A phenylalanine on an exposed β-strand distinguishes the site considered here on the bacterial endoribonuclease YbeY, the target of an 82-residue minibinder. All structures and binding effects described were predicted by computation, and none was measured in the laboratory.

Target sequence: MRTYPARLAQDRRQLYPGAHGHPARSGGIPLANGRPQMTRHTYDGRQLNTTFSLSQTEGIAPLPGNAEAALLNVAAHVAAVQALPAEVRIVFVTDEYMAGLNTNYRAKEGTTDVLSFDLGSTPGQPSSGEIYISLPQAERQALALTVPVFEEVARLLTHGLLHLAGWIHDTRDQLLAMESETERFLNDTELNIPL

Starting binder sequence: MPKRKRARFKLEFEFELSNGETHYVTAYASSPRGYDYDDEDYDDEDDEDEETLLERLMRAIAYAAQRLKERLDRRLRRRRRR

Computed backbone of the complex, before any changes:
């Protein structure tokens, strides 16, 4: 395992037992001009308390503008109902980027489909979260599940956002509740969008 | 109704930024959802070397965390110049 500056708490091999409560919040946004920009959104005519950005790493083509707008609308819907960090970055990545490997990574060996970071709170900084979605992995999952790619991406995004809102799935009932909440958000969204 | 067990976990850790400030982070990760092409038995796939899967998930978290820390440090330097 590579050395990194942050100390990681040891994680158990089984699911985290779960403490109810709000995820920690922190700041951390990129600046404009060649970087993802945080955009204030509205839902139901009101300005939300969360700003979003959506970007992609090298190797991921920019999303079609209508698909990007629709994904941001899904995120805005979640933000209207759930307590999210003040700033949320959504980043589409390759399998190689997600796994931390350099060149020659084979597409069939994904490690995770979505990875969410709640950055907590730092005095004088807005709270923030980040969601990384492997687009190639989402594409493979959509094919295997016989659903549109946009729908699978929206599902993964909603799942990551619910984690930032403090949802957990350590038990079967919690998992079913989280999946039900995800479906509720997806049912309010046009899902037949080319991606 | 999930047929498939996904490895899921929540990890809490901290960064120390270049100015000495501590930044507390919670990460959430899961194994990919749905079936792969080989899976007719959900239990078999979930029991496939969970230790290796956990190590791969931890590595993915560690690399993403490192990139995140670098970005936060870069943002911190920009603020000091403003």
């Amino acid at each position: 395992m590579r050395t990194y500056p942050a100390r990681l708490a040891q994680d158990r091999r089984q699911l985290y037992p779960g403490a109810h409560g709000h995820p920690a919040r922190s700041g951390g946004i990129p600046l404009a001009n060649g970087r993802p920009q945080m955009t204030r959104h509205t839902y139901d005519g009101r300005q939300l308390n969360t700003t979003f950005s959506l970007s992609q790493t090298e190797g991921i083509a920019p999303l079609p503008g209508n698909a990007e707008a629709a994904l941001l609308n899904v995120a805005a819907h979640v933000a209207a109902v759930q307590a999210l960090p003040a700033e949320v970055r959504i980043v589409f990545v390759t399998d190689e980027y997600m796994a931390g490997l350099n060149t020659n990574y084979r597409a069939k060996e994904g490690t995770t489909d979505v990875l969410s970071f709640d950055l907590g709170s730092t005095p004088g900084q807005p709270s923030s979260g980040e969601i990384y979605i492997s687009l190639p992995q989402a594409e493979r999952q959509a094919l295997a599940l016989t659903v549109p790619v946009f729908e699978e991406v929206a599902r993964l995004l909603t799942h990551g956002l619910l984690h930032l809102a403090g949802w957990i799935h350590d038990t079967r009932d919690q998992l079913l509740a989280m999946e039900s909440e995800t479906e509720r958000f997806l049912n309010d969204t046009e899902l037949n969008i080319p991606l | 109704m999930p047929k498939r067990k996904r490895a899921r976990f929540k990890l809490e850790f901290e960064f120390e930024l270049s100015n000495g400030e501590t930044h507390y982070v919670t990460a959430y990760a899961s194994s990919p959802r749905g079936y792969d092409y080989d899976d007719e038995d959900y239990d078999d796939e979930d029991d496939e070397d969970e230790e290796t899967l956990l190590e791969r998930l931890m590595r993915a978290i560690a690399y993403a965390a490192q990139r995140l820390k670098e970005r936060l440090d870069r943002r911190l330097r920009r603020r000091r110049r403003r």

In the starting model, that phenylalanine, target F117, lay against binder F13, V25 and A27 from the two strands and I61, A64 and L68 from the helix. Binder T26 and Y28 formed backbone hydrogen bonds with target D118 and S116, respectively. Each variant was built on and compared with the best design so far, termed the reference.

The substitution L68I tightened the binder's predicted hold on the target. In the binder helix, leucine had contacted target F117, L119 and E130; isoleucine kept these partners and added Y132. The pose shifted, binder R67 gained a hydrogen bond to target Y97, and binder V25 left target F117. Since the two side chains are similarly hydrophobic, the benefit probably came from shape. This variant became the reference.

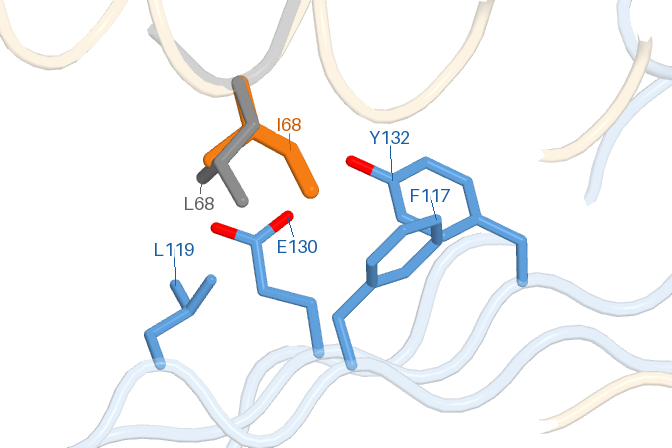
L68I beside target F117, L119, E130 and Y132, with the old side chain gray, the new one orange and target residues blue. The close-ups each come from a single predicted structure, whose polar contacts are dashed; the text follows the consensus of the predictions, so the two can differ.

Once R56L was made, the modelled interaction was undermined. The helix arginine had only grazed target E109 and G110, whereas leucine rested against Y105 and T111. Other contacts formed as the binder moved, but its I61 separated from target F117, a loss that may have outweighed the gains. The substitution was not retained.

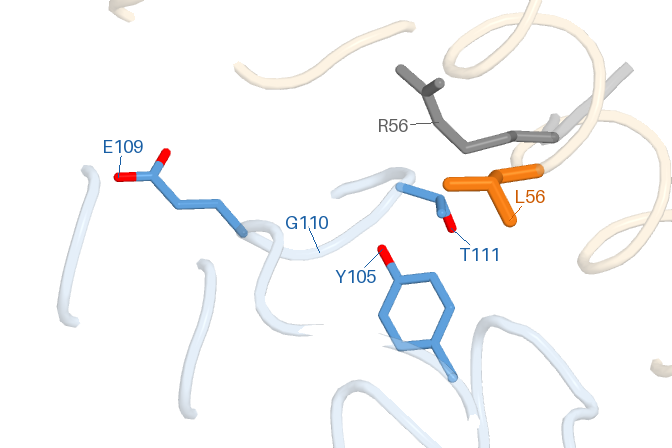
R56L with target Y105, E109, G110 and T111.

Introducing Y28T+R75M brought a large decline in predicted binding, and the binder could no longer be placed reliably. Y28, in its second strand, had lain against target S116 and H163, while R75 in its helix had no stable partner. Loss of the aromatic ring was thus the likelier cause, although the pair did not isolate it. The reference stood.

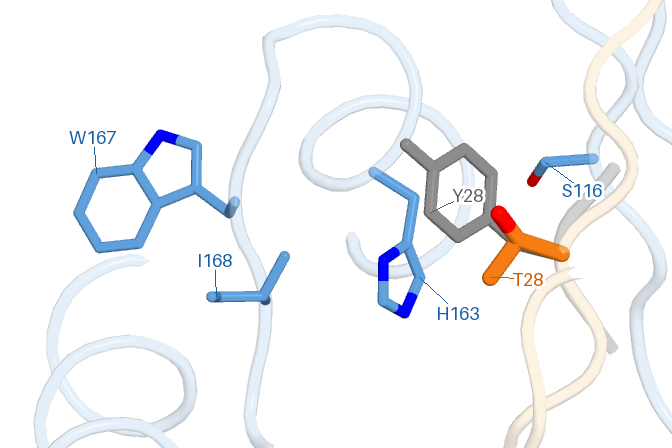
Y28T with target S116, H163, W167 and I168.

When E21K+A65P was introduced, computed binding weakened sharply, leaving no dependable model of the complex. Binder E21, in the second strand, had lightly touched target T122, and binder A65 had brushed target F117. Proline lacks the amide hydrogen needed within a helix and may have distorted this one, though the charge reversal could also have contributed. Both substitutions were dropped.

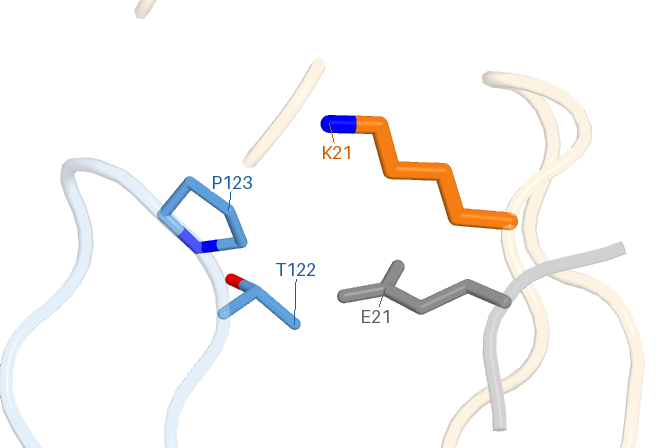
E21K with target T122 and P123.

With A29I, the predicted hold became far looser. This alanine in the binder's second strand had sat just within reach of target T112, V114 and L115. No credible arrangement emerged for the variant, suggesting that a bulky, branched side chain did not fit where the chains approached so closely. Alanine was kept.

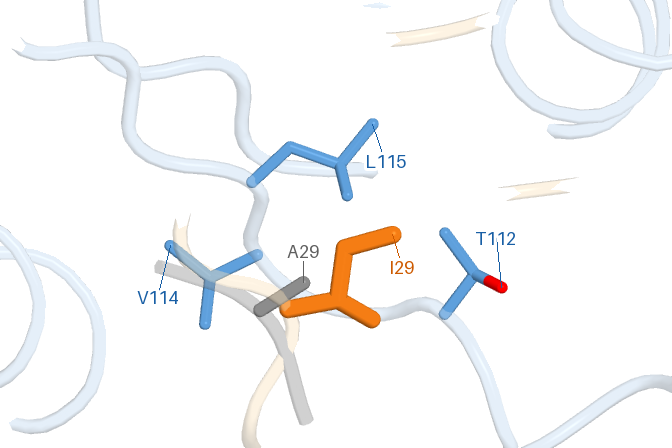
A29I with target T112, V114 and L115.

After R75Y was made, the modelled interaction remained about as strong as in the reference. Tyrosine gave this previously unengaged helix position contacts with target R35 and Q125. However, the pose shifted, and hydrogen bonds from binder S30 to target T112 and binder R67 to target Y97 disappeared. Gains and losses apparently balanced, and the reference was unchanged.

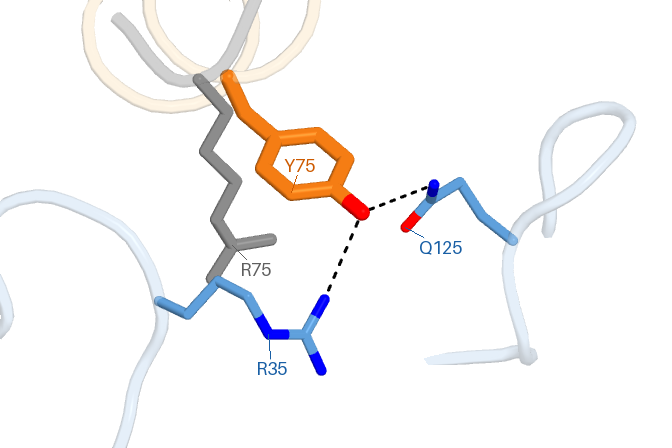
R75Y with target R35 and Q125, the old binder superimposed on the new pose.

Introducing Y28F+I61F produced a steep fall in expected binding. Binder F28 preserved the backbone bond to target S116 and the contacts with S116 and H163. In the helix, F61 reached target L115 as well as F117, while binder R67 lost its hold on target Y97. These modest differences did not explain the size of the decline; either the missing hydroxyl or crowding by the new helix ring could have mattered. Neither substitution was kept.

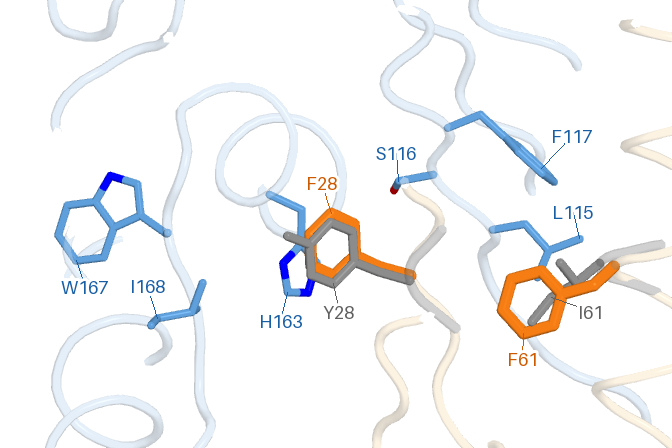
Y28F+I61F with target L115, S116, F117 and H163.

When the binder received F15N+Y28V, its predicted binding weakened greatly. No trustworthy pose remained, so the fate of the contacts between binder Y28 and target S116 and H163 was uncertain. F15, in the first strand, had no regular target partner but may have supported the binder's own fold. Removing either ring could have been costly, and the variant was discarded.

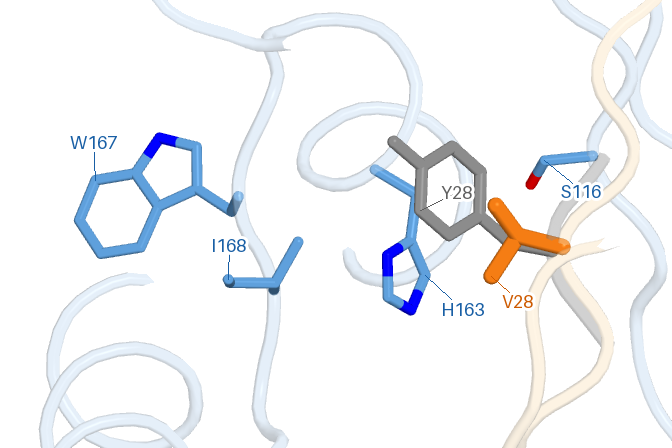
Y28V with target S116, H163, W167 and I168.

The pair R33T+R71Y left the computed grip much looser. Binder loop residue R33 had formed a salt bridge with target E152 and backbone hydrogen bonds to D113 and Q141; threonine maintained none of them. On the helix, Y71 still lay against target R89 but lost the arginine's salt bridge to E130. Leaving these target carboxylates without their partners plausibly contributed, and both arginines were retained.

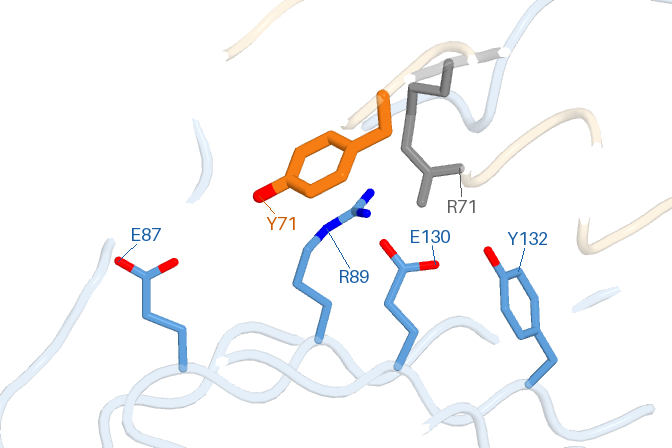
R71Y with target E87, R89, E130 and Y132.

Once E51Y+R71P was in place, the predicted interaction was severely undermined. Binder position 51, previously free of stable contacts, gained only a glancing one with target Y4. Proline at 71 gave up both the contact with target R89 and the bridge to E130, and probably strained the helix too. The reference stood, with R71 again implicated but not isolated.

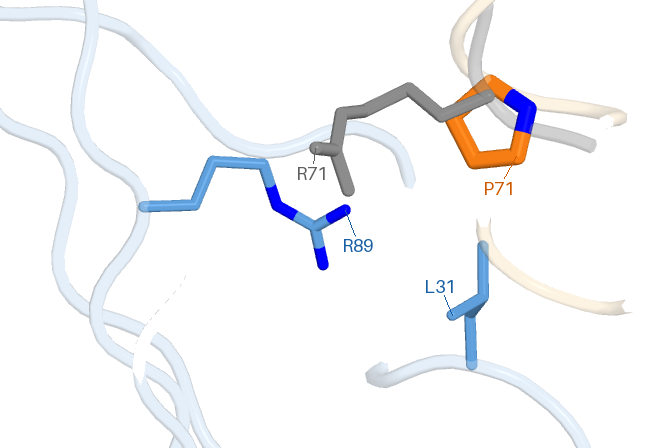
R71P with target L31 and R89, the old binder superimposed on the new pose.

Introducing R8H+K10R yielded an improvement in predicted binding. Both positions lie in the binder's first strand. H8 kept a hydrogen bond and packing with target H169, although contact with L175 was lost. Where K10 had lacked a steady partner, R10 lay against target I168 and formed a salt bridge with D170. The reach of its guanidinium group offered a plausible explanation, but the pose also shifted and the helix gained contacts. The pair was carried forward together.

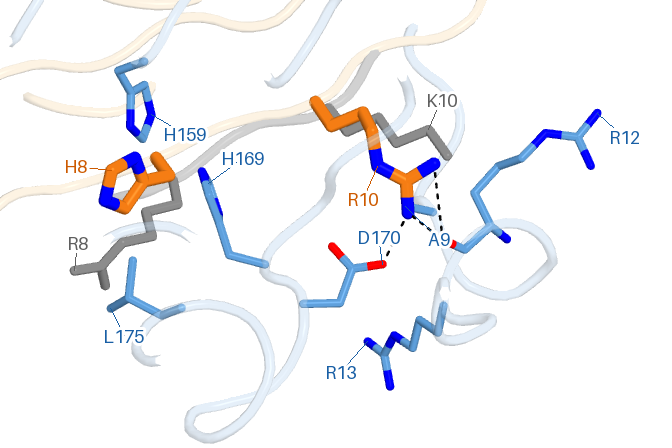
R8H+K10R with target H159, H169, D170 and L175.

When E12Y+R56Y was added, modelled binding weakened markedly. Binder Y12, in the first strand, removed a like-charge approach to target D11 without finding a partner. Y56 replaced the helix arginine's slight contacts with packing against target A99, Y105 and T111 and a hydrogen bond to the T112 backbone. These apparent gains did not explain the result, although the accompanying shift parted binder R59 from target N102 and binder A60 from target L115. The variant was set aside.

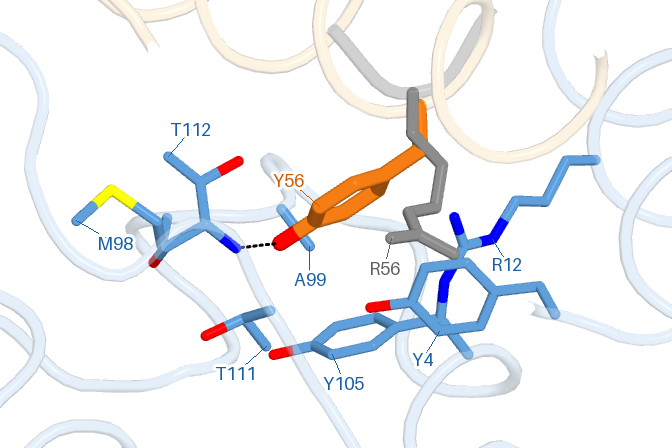
R56Y with target A99, Y105, T111 and T112, the old binder superimposed on the new pose.

With F13D+E21N, the expected hold was far looser. Binder strand residue F13 had skimmed target F117, and E21 had skimmed target T122 and P123; neither replacement kept a steady contact. Such small losses hardly accounted for the effect. Aspartate may have placed an unfavorable charge among the hydrophobic residues joining the binder's strands and helix. The reference was retained.

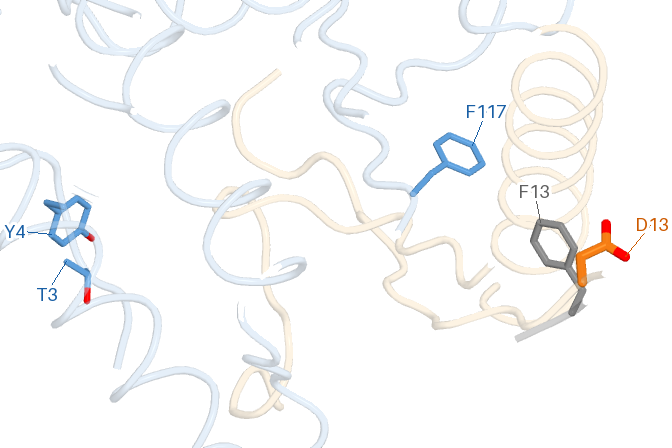
F13D with target T3, Y4 and F117.

After H23T+Y35I was made, the computed interaction was preserved at about the reference level. Binder H23, in the second strand, had hydrogen-bonded to the target L119 backbone and rested on T122, both of which threonine only brushed. In the binder loop, I35 lost the tyrosine's contact with target A144. These contacts appeared dispensable, but the variant was not adopted.

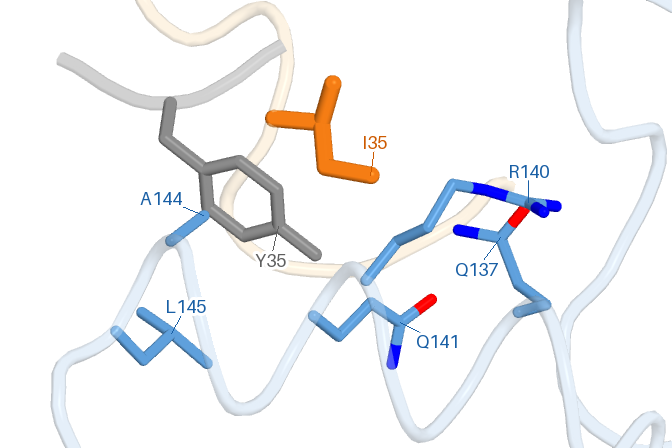
Y35I with target R140, Q141, A144 and L145.

Introducing H23L+S31G gave a gain in predicted binding. In the binder's second strand, leucine exchanged the histidine's hydrogen bond for packing against target L119 and S121, plausibly extending the hydrophobic patch around F117. G31, like serine, only grazed target T111, T112 and D113. Binder A60 gained contact with target M98, while H8 lost its hydrogen bond to target H169 and R10 its contact with I168. Both substitutions entered the reference, their separate contributions unresolved.

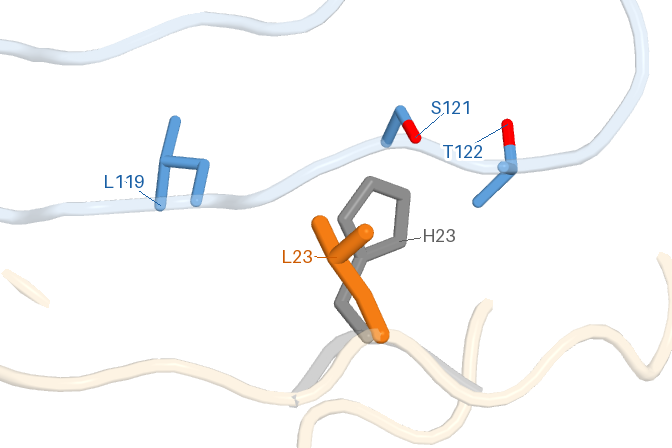
H23L with target L119, S121 and T122.

The best design overall carried R8H+K10R+H23L+S31G+L68I and was predicted to bind far better than the starting binder, with a confidently modelled interface.

Final binder sequence: MPKRKRAHFRLEFEFELSNGETLYVTAYASGPRGYDYDDEDYDDEDDEDEETLLERLMRAIAYAAQRIKERLDRRLRRRRRR

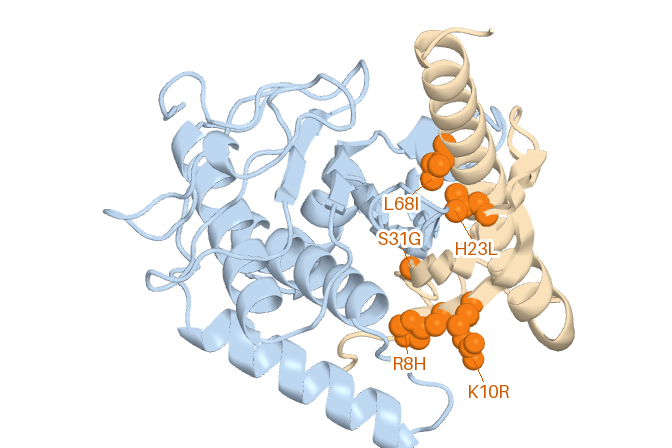
The final complex, with the target pale blue, the binder pale orange and side chains that differ from the start as orange spheres.

Taken together, the predictions favored a binder that paired its backbone with the target strand through T26, Y28 and S30, and covered target F117 and L119 with hydrophobic side chains, notably F13, L23, I61 and I68. They also favored arginines facing the surrounding carboxylates: in the final model, binder R4, R6, R10 and R71 met target E152, D113, D170 and E130, respectively. Single substitutions supported a small residue at binder position 29, isoleucine over leucine at 68, and arginine over leucine at 56, where it ultimately bridged to target E109. Paired substitutions argued, less conclusively, for keeping Y28, R33 and R71, and for avoiding helix prolines, an aromatic ring at 61 and polar replacements for F13 or F15.